A phenylalanine on one of the target's helices lay at the heart of this site, with strand and loop residues lining the surface beside it. The target was a DUF1428 domain-containing protein from Rhodobacterales, possibly just one domain of it, and the binder was a 125-residue nanobody.

Target sequence: MDFIDCMLAPVDATRLDAYKDFAAKVDAAFIKHGALEVVDCLAEDVPDGEVTSLPKAVALKEGEVVGFAWIRWPSREVRDAAYEKVFSEDPSLNEFPFDGKRMIFGGFTPIVDLMAN

Starting nanobody: DVQLVESGGGLVQPGGSLRLSCAASGRTISAYTMGWFRQAPGKEREFVVAIRFNGSTYDAVSLEGRFTISRDNAKNTVYLQINSLRPEDTAVYYCASPGKFTFRPLTSPEDYAYWGQGTLVTVSS

Structure prediction before any mutation:
Amino acid sequence: MDFIDCMLAPVDATRLDAYKDFAAKVDAAFIKHGALEVVDCLAEDVPDGEVTSLPKAVALKEGEVVGFAWIRWPSREVRDAAYEKVFSEDPSLNEFPFDGKRMIFGGFTPIVDLMAN
Amino acid sequence: DVQLVESGGGLVQPGGSLRLSCAASGRTISAYTMGWFRQAPGKEREFVVAIRFNGSTYDAVSLEGRFTISRDNAKNTVYLQINSLRPEDTAVYYCASPGKFTFRPLTSPEDYAYWGQGTLVTVSS
């Protein structure tokens, strides 16, 4: 059963190149260790919301944009092992180019999983 | 084989500071949550502070920010800085790590699989 991780982070809008470089490196490491698909994005059309929103979820500050990533794994077991290997093999990947305290993440089981032709 | 070894405990005066160390082997601490707990005489083991794989930290609100966790990934060692020590901080302090990787905050002893033997901190009254 595929397993999905979702990650959000507040990214300094003046440091987008550093974020992109970091994302390319860590996402390649996830693929190396068994991820089926990784997509990493920067906000373009993300509402501020009233009660809640993606910006509120990461306590977004002025001058920041929401970064969003998700990872498709072939199983929970492959996913759990990959995180251990990625961050053990290259500890520099624990030095995030954003405020890690406001980074949020979670793992999800697909309940609908459709693909267009 | 995950092994955790605490050190740095001792007798301190109220208002003083102390830094505890937890040397880990058999696990790369940068890949897991690492936590500190304490157990005062006659009480249950209680959560103090933890550091996630991504360097973010979370602590027990009742401790008023006097306890700071940090790590040195090159030495595979976790530290607990205790400031403004009070007699009620007297306890055995334990370093702990979960059985597997997880994103979930881990504030209960049941969330942790590996434990050190503990180091005693005594604050004179």
């Amino acid at each position: 059963m595929d397993f999905i991780d979702c990650m959000l982070a507040p990214v300094d809008a003046t440091r987008l190149d550093a974020y992109k470089d970091f994302a390319a490196k860590v996402d390649a490491a996830f693929i190396k260790h068994g991820a089926l698909e990784v997509v990493d994005c920067l906000a373009e059309d993300v509402p501020d919301g009233e009660v809640t929103s993606l910006p509120k979820a990461v306590a977004l500050k002025e001058g920041e944009v929401v970064g969003f990533a998700w990872i498709r794994w072939p199983s929970r077991e492959v996913r759990d092992a990959a995180y251990e290997k990625v961050f053990s093999e290259d500890p520099s990947l624990n030095e995030f180019p954003f405020d890690g305290k406001r980074m949020i993440f979670g793992g999800f089981t697909p309940i609908v999983d459709l693909m267009a032709n | 084989d995950v092994q955790l070894v605490e050190s740095g405990g001792g007798l301190v005066q109220p208002g003083g500071s102390l830094r505890l160390s937890c040397a880990a082997s058999g696990r790369t601490i940068s890949a897991y949550t690492m936590g500190w707990f304490r157990q005062a005489p006659g009480k249950e083991r209680e959560f103090v502070v933890a550091i996630r794989f991504n360097g973010s930290t979370y602590d027990a609100v009742s401790l008023e920010g006097r306890f700071t966790i940090s790590r040195d990934n090159a030495k595979n060692t976790v530290y607990l800085q205790i400031n403004s020590l009070r007699p009620e901080d007297t306890a055995v302090y334990y370093c702990a790590s979960p059985g597997k990787f997880t994103f979930r905050p881990l504030t209960s002893p049941e969330d942790y699989a590996y434990w050190g033997q503990g180091t005693l901190v005594t604050v004179s009254s």

Every structure and every verdict on binding here came from computation, not from experiment. Numbering runs sequentially along each chain, without an antibody scheme.

At the start, the binder's CDR1 loop lay along target Glu84, Phe87 and Ser88. CDR2 reached target Phe87, Phe96 and Lys101, while CDR3 met target Tyr83 and the strand residues Asp5, Phe105 and Gly106.

The first mutant changed glycine 99 to alanine in the binder's CDR3, where the glycine had no lasting contact with the target. It ranked better and became the best design so far. Alanine made no steady contact either, so the interface offered no explanation, though a methyl group may have limited the loop's flexibility.

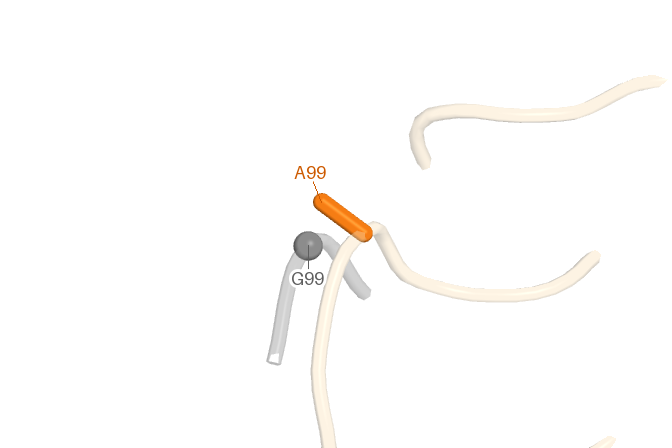
Glycine 99 to alanine, with no target residue near enough to draw; close-ups show old side chains in gray, new ones in orange and target residues in blue. Each close-up shows one of several predicted models, with close polar atoms joined by dashes; only those that persist from model to model count as bonds in the text.

The next mutant paired tyrosine 32 to aspartate in CDR1 with phenylalanine 101 to tyrosine in CDR3. Binder Tyr32 had hydrogen-bonded to and leaned against target Glu84, and binder Phe101 had rested on target Tyr83. The pair was predicted to be harmful and was dropped. No reliable binding arrangement emerged. Aspartate beside Glu84 might have caused charge repulsion, but the swaps could not be judged separately.

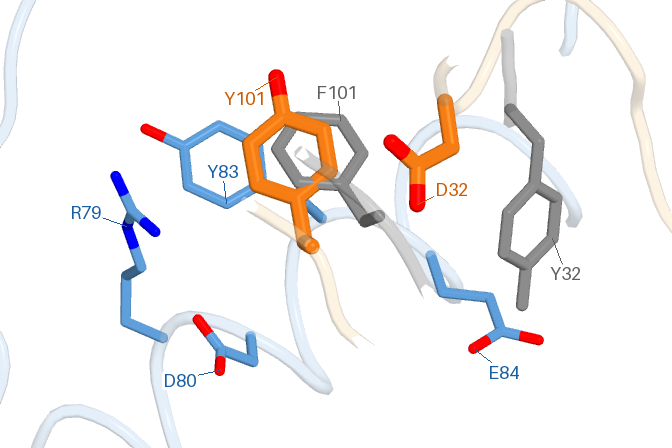
Tyrosine 32 to aspartate and phenylalanine 101 to tyrosine, near target Arg79, Asp80, Tyr83 and Glu84.

Alanine 31 to proline altered a CDR1 residue that sat against target Glu84, Phe87 and Ser88. This swap was predicted to be advantageous and was kept. Proline held the same neighbours, binder Phe53 and Asn54 gained contact with target Phe105, and the backbone of binder Phe101 hydrogen-bonded to target Glu84. Binder Ser30 lost its hydrogen bonds to the target. Proline's compact ring probably stiffened the loop while offering a nonpolar face to Phe87.

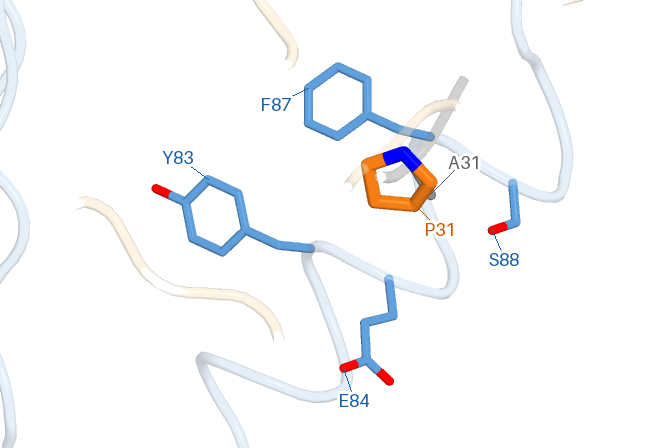
Alanine 31 to proline, beside target Tyr83, Glu84, Phe87 and Ser88.

Tyrosine 32 to histidine was then combined with phenylalanine 101 to glycine. Both original binder rings had touched target Glu84, and Phe101 had also covered target Tyr83. The mutant ranked far worse than the best design so far. Its placement on the target was uncertain. Shrinking one ring and deleting the other plausibly left too little to hold the helix.

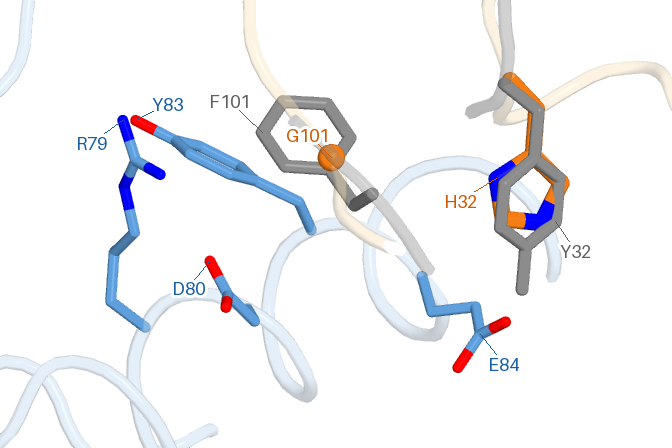
Tyrosine 32 to histidine and phenylalanine 101 to glycine, with target Arg79, Asp80, Tyr83 and Glu84.

In CDR3, proline 105 to arginine replaced a binder residue with no regular partner on the target. The swap ranked worse and was set aside. Arginine found no partner either. Binder Ser30 regained a hydrogen bond to the backbone of target Phe87, and binder Ser56 left target Lys101, but these distant changes did not clearly account for the result.

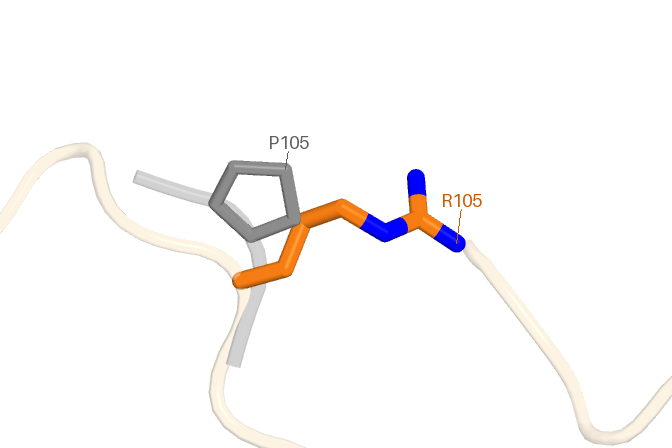
Proline 105 to arginine, with no target residue close enough to be shown.

Three swaps came together next: serine 30 to isoleucine, phenylalanine 53 to threonine and phenylalanine 103 to serine. Binder Ser30 had only grazed target Phe87, Pro91 and Asn94. Binder Phe53, in CDR2, had nestled among target Phe87, Phe96 and Phe105, its backbone hydrogen-bonded to Asn94. Binder Phe103, in CDR3, had lain against target Arg79, Tyr83, Phe105 and Gly106. The combination was predicted to be severely damaging. It had no dependable docked position, perhaps because small polar side chains could not replace two rings on so aromatic a surface.

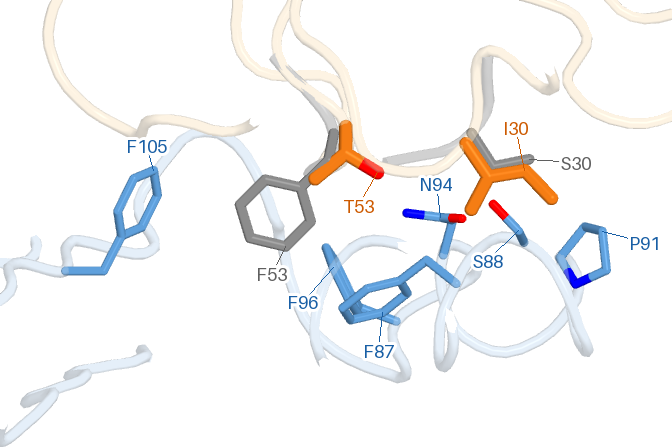
Serine 30 to isoleucine and phenylalanine 53 to threonine, overlaid on the earlier design's pose, near target Phe87, Asn94, Phe96 and Phe105.

Another mutant carried proline 31 to isoleucine, tyrosine 32 to aspartate and phenylalanine 103 to tryptophan. The old binder residues at 31 and 32 had met the target helix around Glu84, while Phe103 had spanned target Tyr83 and Phe105. It ranked far worse, and its contacts could not be assigned with confidence. Extra bulk or the added negative charge could have been responsible.

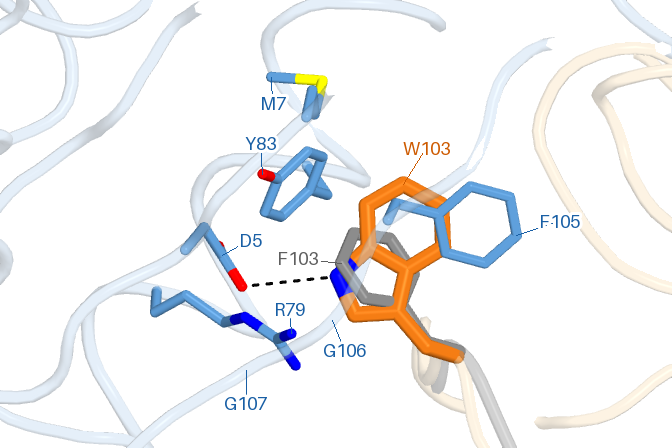
Phenylalanine 103 to tryptophan, among target Asp5, Arg79, Tyr83, Phe105 and Gly106.

Phenylalanine 103 to leucine, made alone, changed the binder ring that touched target Arg79, Tyr83, Phe105 and Gly106. It was predicted to be tolerated, ranking about level, so phenylalanine stayed. Leucine retained only target Phe105, and binder Ser56 lost target Lys101. A medium-sized hydrophobic side chain reaching the strand was apparently sufficient.

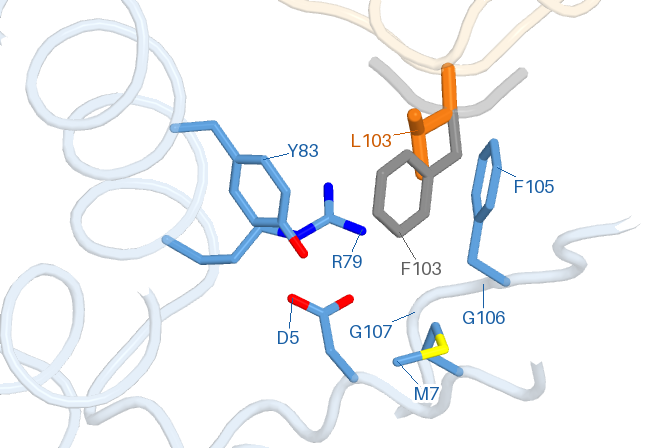
Leucine in place of binder Phe103, with target Arg79, Tyr83, Phe105 and Gly106.

Phenylalanine 103 to proline replaced that same ring between the target's helix and strand. The prediction was that this swap was very harmful. The nanobody no longer had a trustworthy placement. Proline is shorter than leucine and constrains the backbone, so it may have fallen short of target Phe105 or bent CDR3 out of shape.

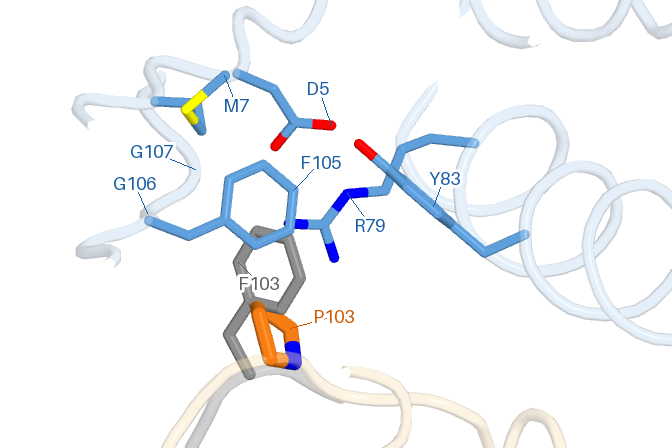
Proline in place of binder Phe103, with target Arg79, Tyr83, Phe105 and Gly106.

Arginine 104 to glycine removed a long CDR3 side chain that had no stable hold on the target. This was predicted to be harmless but brought no gain, and the best design so far stood. Glycine also stayed clear of the target, while binder Ser30 recovered its hydrogen bond to the backbone of target Phe87. The arginine seemed dispensable.

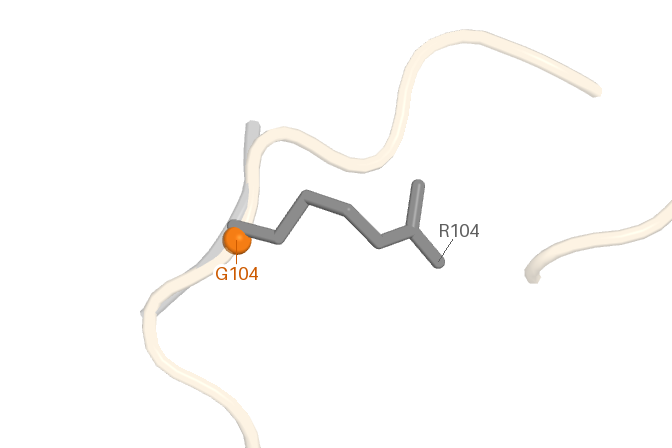
Arginine 104 to glycine, with no target residue within drawing range.

Back in CDR1, proline 31 to aspartate changed the residue resting on target Glu84, Phe87 and Ser88. The mutant ranked far worse, with no convincing bound arrangement. Unlike alanine or proline, aspartate would have brought a negative charge next to Glu84 and a water-loving group against Phe87, both likely penalties.

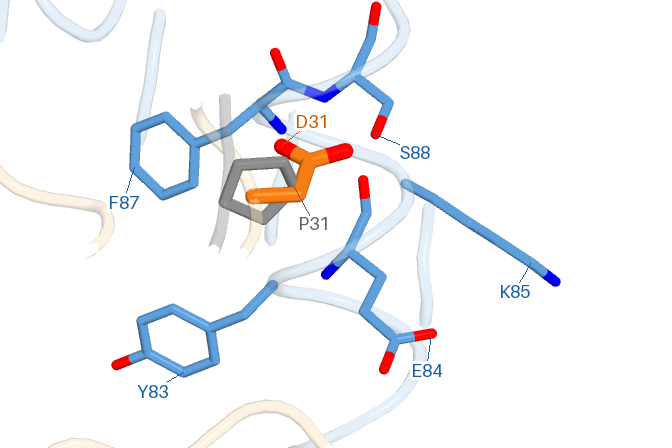
Proline 31 to aspartate, laid onto the earlier design's pose, beside target Tyr83, Glu84, Phe87 and Ser88.

Glycine 55 to isoleucine added a side chain where CDR2 had merely brushed target Lys101. It was predicted to be damaging and was not kept. Isoleucine reached target Phe96, Gly100 and Lys101, but the nanobody shifted. Binder Phe103 picked up target Met103, while binder Phe53 lost target Phe105 and its backbone bond to Asn94, and binder Asn54 lost target Phe96. The added bulk seemed to win contacts by dislodging its neighbours.

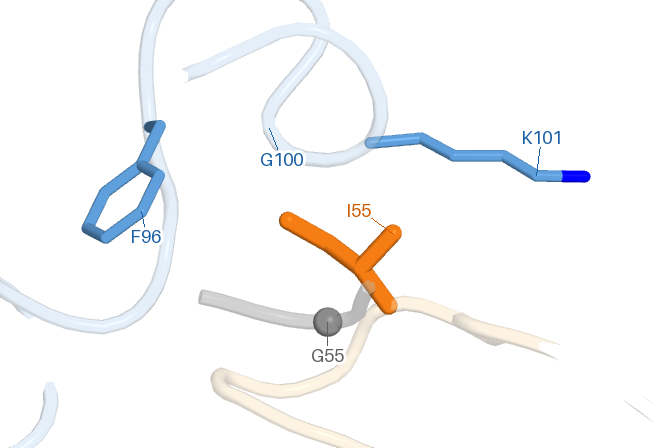
Glycine 55 to isoleucine, facing target Phe96, Gly100 and Lys101.

Phenylalanine 53 to tyrosine put a hydroxyl on the binder ring lying among target Phe87, Phe96 and Phe105. The mutant ranked about the same, so phenylalanine remained. Tyrosine kept target Phe87, Phe96 and the backbone bond to Asn94, but lost Phe105. Binder Asn54 let go of target Gly100 and Phe105, while binder Ser56 reached target Gly100 and the backbone of binder Thr57 bonded to target Lys101. Gains and losses appeared to cancel.

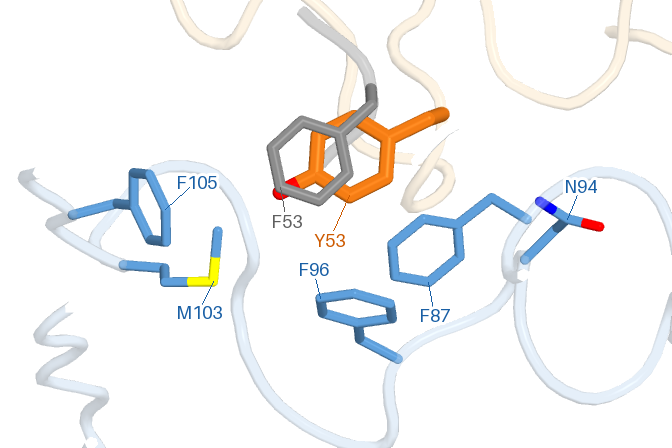
Phenylalanine 53 to tyrosine, among target Phe87, Asn94, Phe96, Met103 and Phe105.

One mutant combined arginine 52 to glutamine, asparagine 54 to glycine and arginine 104 to glycine. In CDR2, Arg52 had touched target Phe105, and Asn54 had touched target Phe96 and Phe105 while hydrogen-bonding to the backbone of Gly100. Binder Arg104 had no steady contact. The set was predicted to be highly advantageous, and all three were carried forward.

Binder Gln52 only skimmed target Phe105, and Gly54 lay lightly against target Phe96, Gly100, Lys101 and Met103. Binder Pro31 traded target Glu84 for Tyr83, the Thr28 backbone bonded to Glu84, and Ser30 bonded to target Asn94. Binder Phe53 and Phe101 lost their earlier backbone bonds. Since the swap at 104 had been neutral alone, a trimmer CDR2 probably let the nanobody settle better, though neither swap there was isolated.

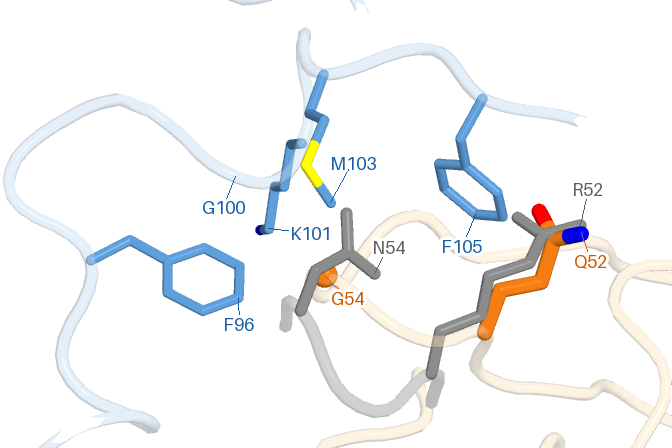
Arginine 52 to glutamine and asparagine 54 to glycine, with target Phe96, Gly100, Lys101, Met103 and Phe105.

Phenylalanine 53 to tryptophan was then tried with proline 105 to arginine. Binder Phe53 by now touched target Tyr83, Phe87, Phe96, Met103 and Phe105, whereas binder Pro105 had no steady partner. The pair was predicted to be helpful and became the best design so far. Tryptophan kept those contacts and extended to target Met7, while arginine stayed off the target. Fuller occupation of this hydrophobic hollow was the likelier cause, as the arginine had ranked worse in an earlier background, but tryptophan was never tested alone.

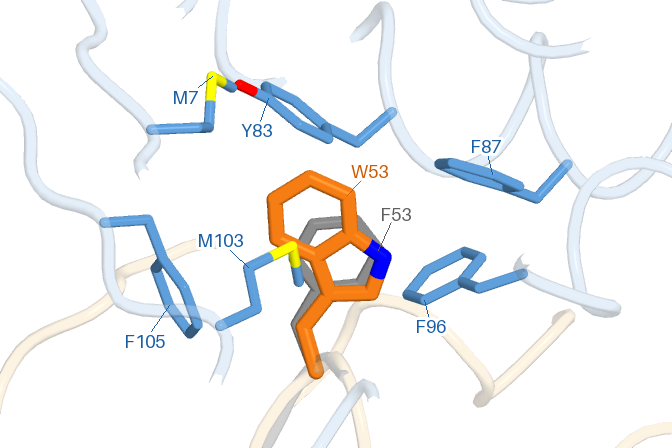
Phenylalanine 53 to tryptophan, surrounded by target Met7, Tyr83, Phe87, Phe96, Met103 and Phe105.

Phenylalanine 101 to glycine removed a binder ring that lay across target Arg79, Asp80 and Tyr83, with its backbone hydrogen-bonded to Arg76. This mutant ranked far worse. Glycine made only a backbone bond to target Arg79. Binder Lys100 came against target Asp80, and binder Ser56 lost target Lys101. The ring's broad cover of the helix was evidently hard to replace.

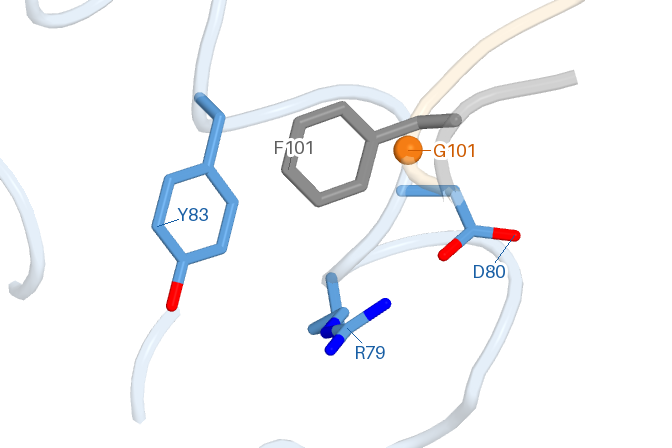
Phenylalanine 101 to glycine, beside target Arg79, Asp80 and Tyr83.

Tryptophan 53 to phenylalanine, glycine 54 to asparagine and alanine 99 to glycine restored three starting residues. Binder Trp53 had filled the hollow, Gly54 had formed a backbone-to-backbone hydrogen bond with target Lys101, and Ala99 had no steady contact. The reversal was predicted to be harmful and was discarded. Phenylalanine lost target Met7 and Tyr83. Asparagine bonded instead to the backbones of target Gly100 and Met103 and touched Phe105, while binder Ser56 lost target Lys101 and Thr28 stopped resting on target Glu84. A looser CDR2 fit was plausible, though no single swap could be blamed.

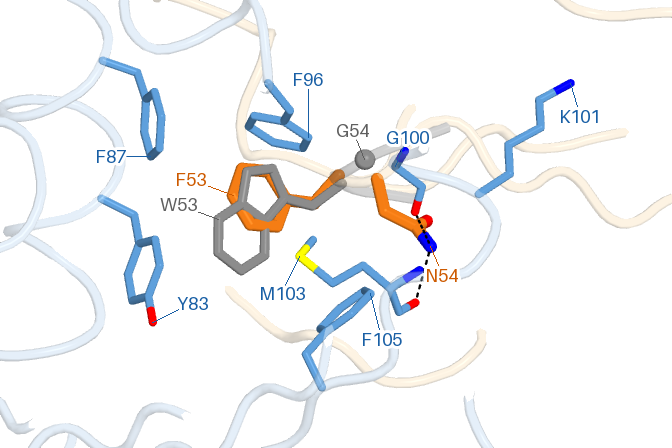
Tryptophan 53 to phenylalanine and glycine 54 to asparagine, with target Tyr83, Phe87, Phe96, Lys101, Met103 and Phe105.

The best design overall carried Pro31, Gln52, Trp53, Gly54, Ala99, Gly104 and Arg105. It ranked far better than the start, and its interface was predicted with confidence.

Final nanobody: DVQLVESGGGLVQPGGSLRLSCAASGRTISPYTMGWFRQAPGKEREFVVAIQWGGSTYDAVSLEGRFTISRDNAKNTVYLQINSLRPEDTAVYYCASPAKFTFGRLTSPEDYAYWGQGTLVTVSS

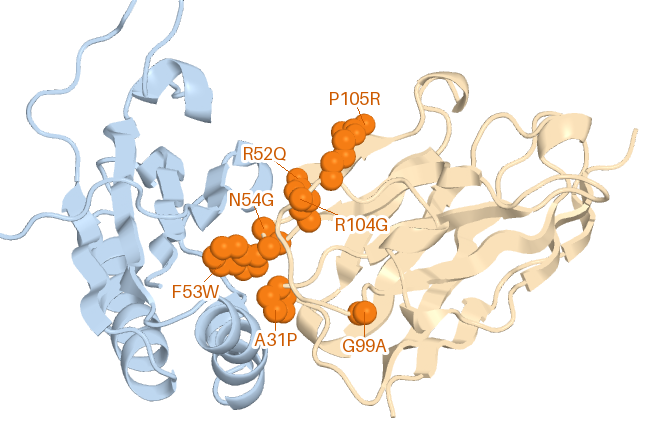
The whole final complex, with the target pale blue, the binder pale orange and side chains that differ from the start as orange spheres.

The predictions favored a large aromatic side chain at binder position 53, filling the hollow formed by target Met7, Tyr83, Phe87, Phe96, Met103 and Phe105. They favored phenylalanine at 101 over the target helix at Arg79, Asp80 and Tyr83, and a hydrophobic side chain at 103, phenylalanine or leucine, reaching target Phe105. In CDR1, the preferred design had a compact nonpolar proline at 31 against target Phe87 and kept Tyr32 hydrogen-bonded to target Glu84. In CDR2, it had glycines at 54 and 55, with the backbone lying close to target Lys101. Away from the interface, alanine was favored over glycine at 99.

The predictions argued against negative charge near target Glu84, most clearly at binder position 31, and against isoleucine's bulk at 55, glycine at 101 and proline at 103.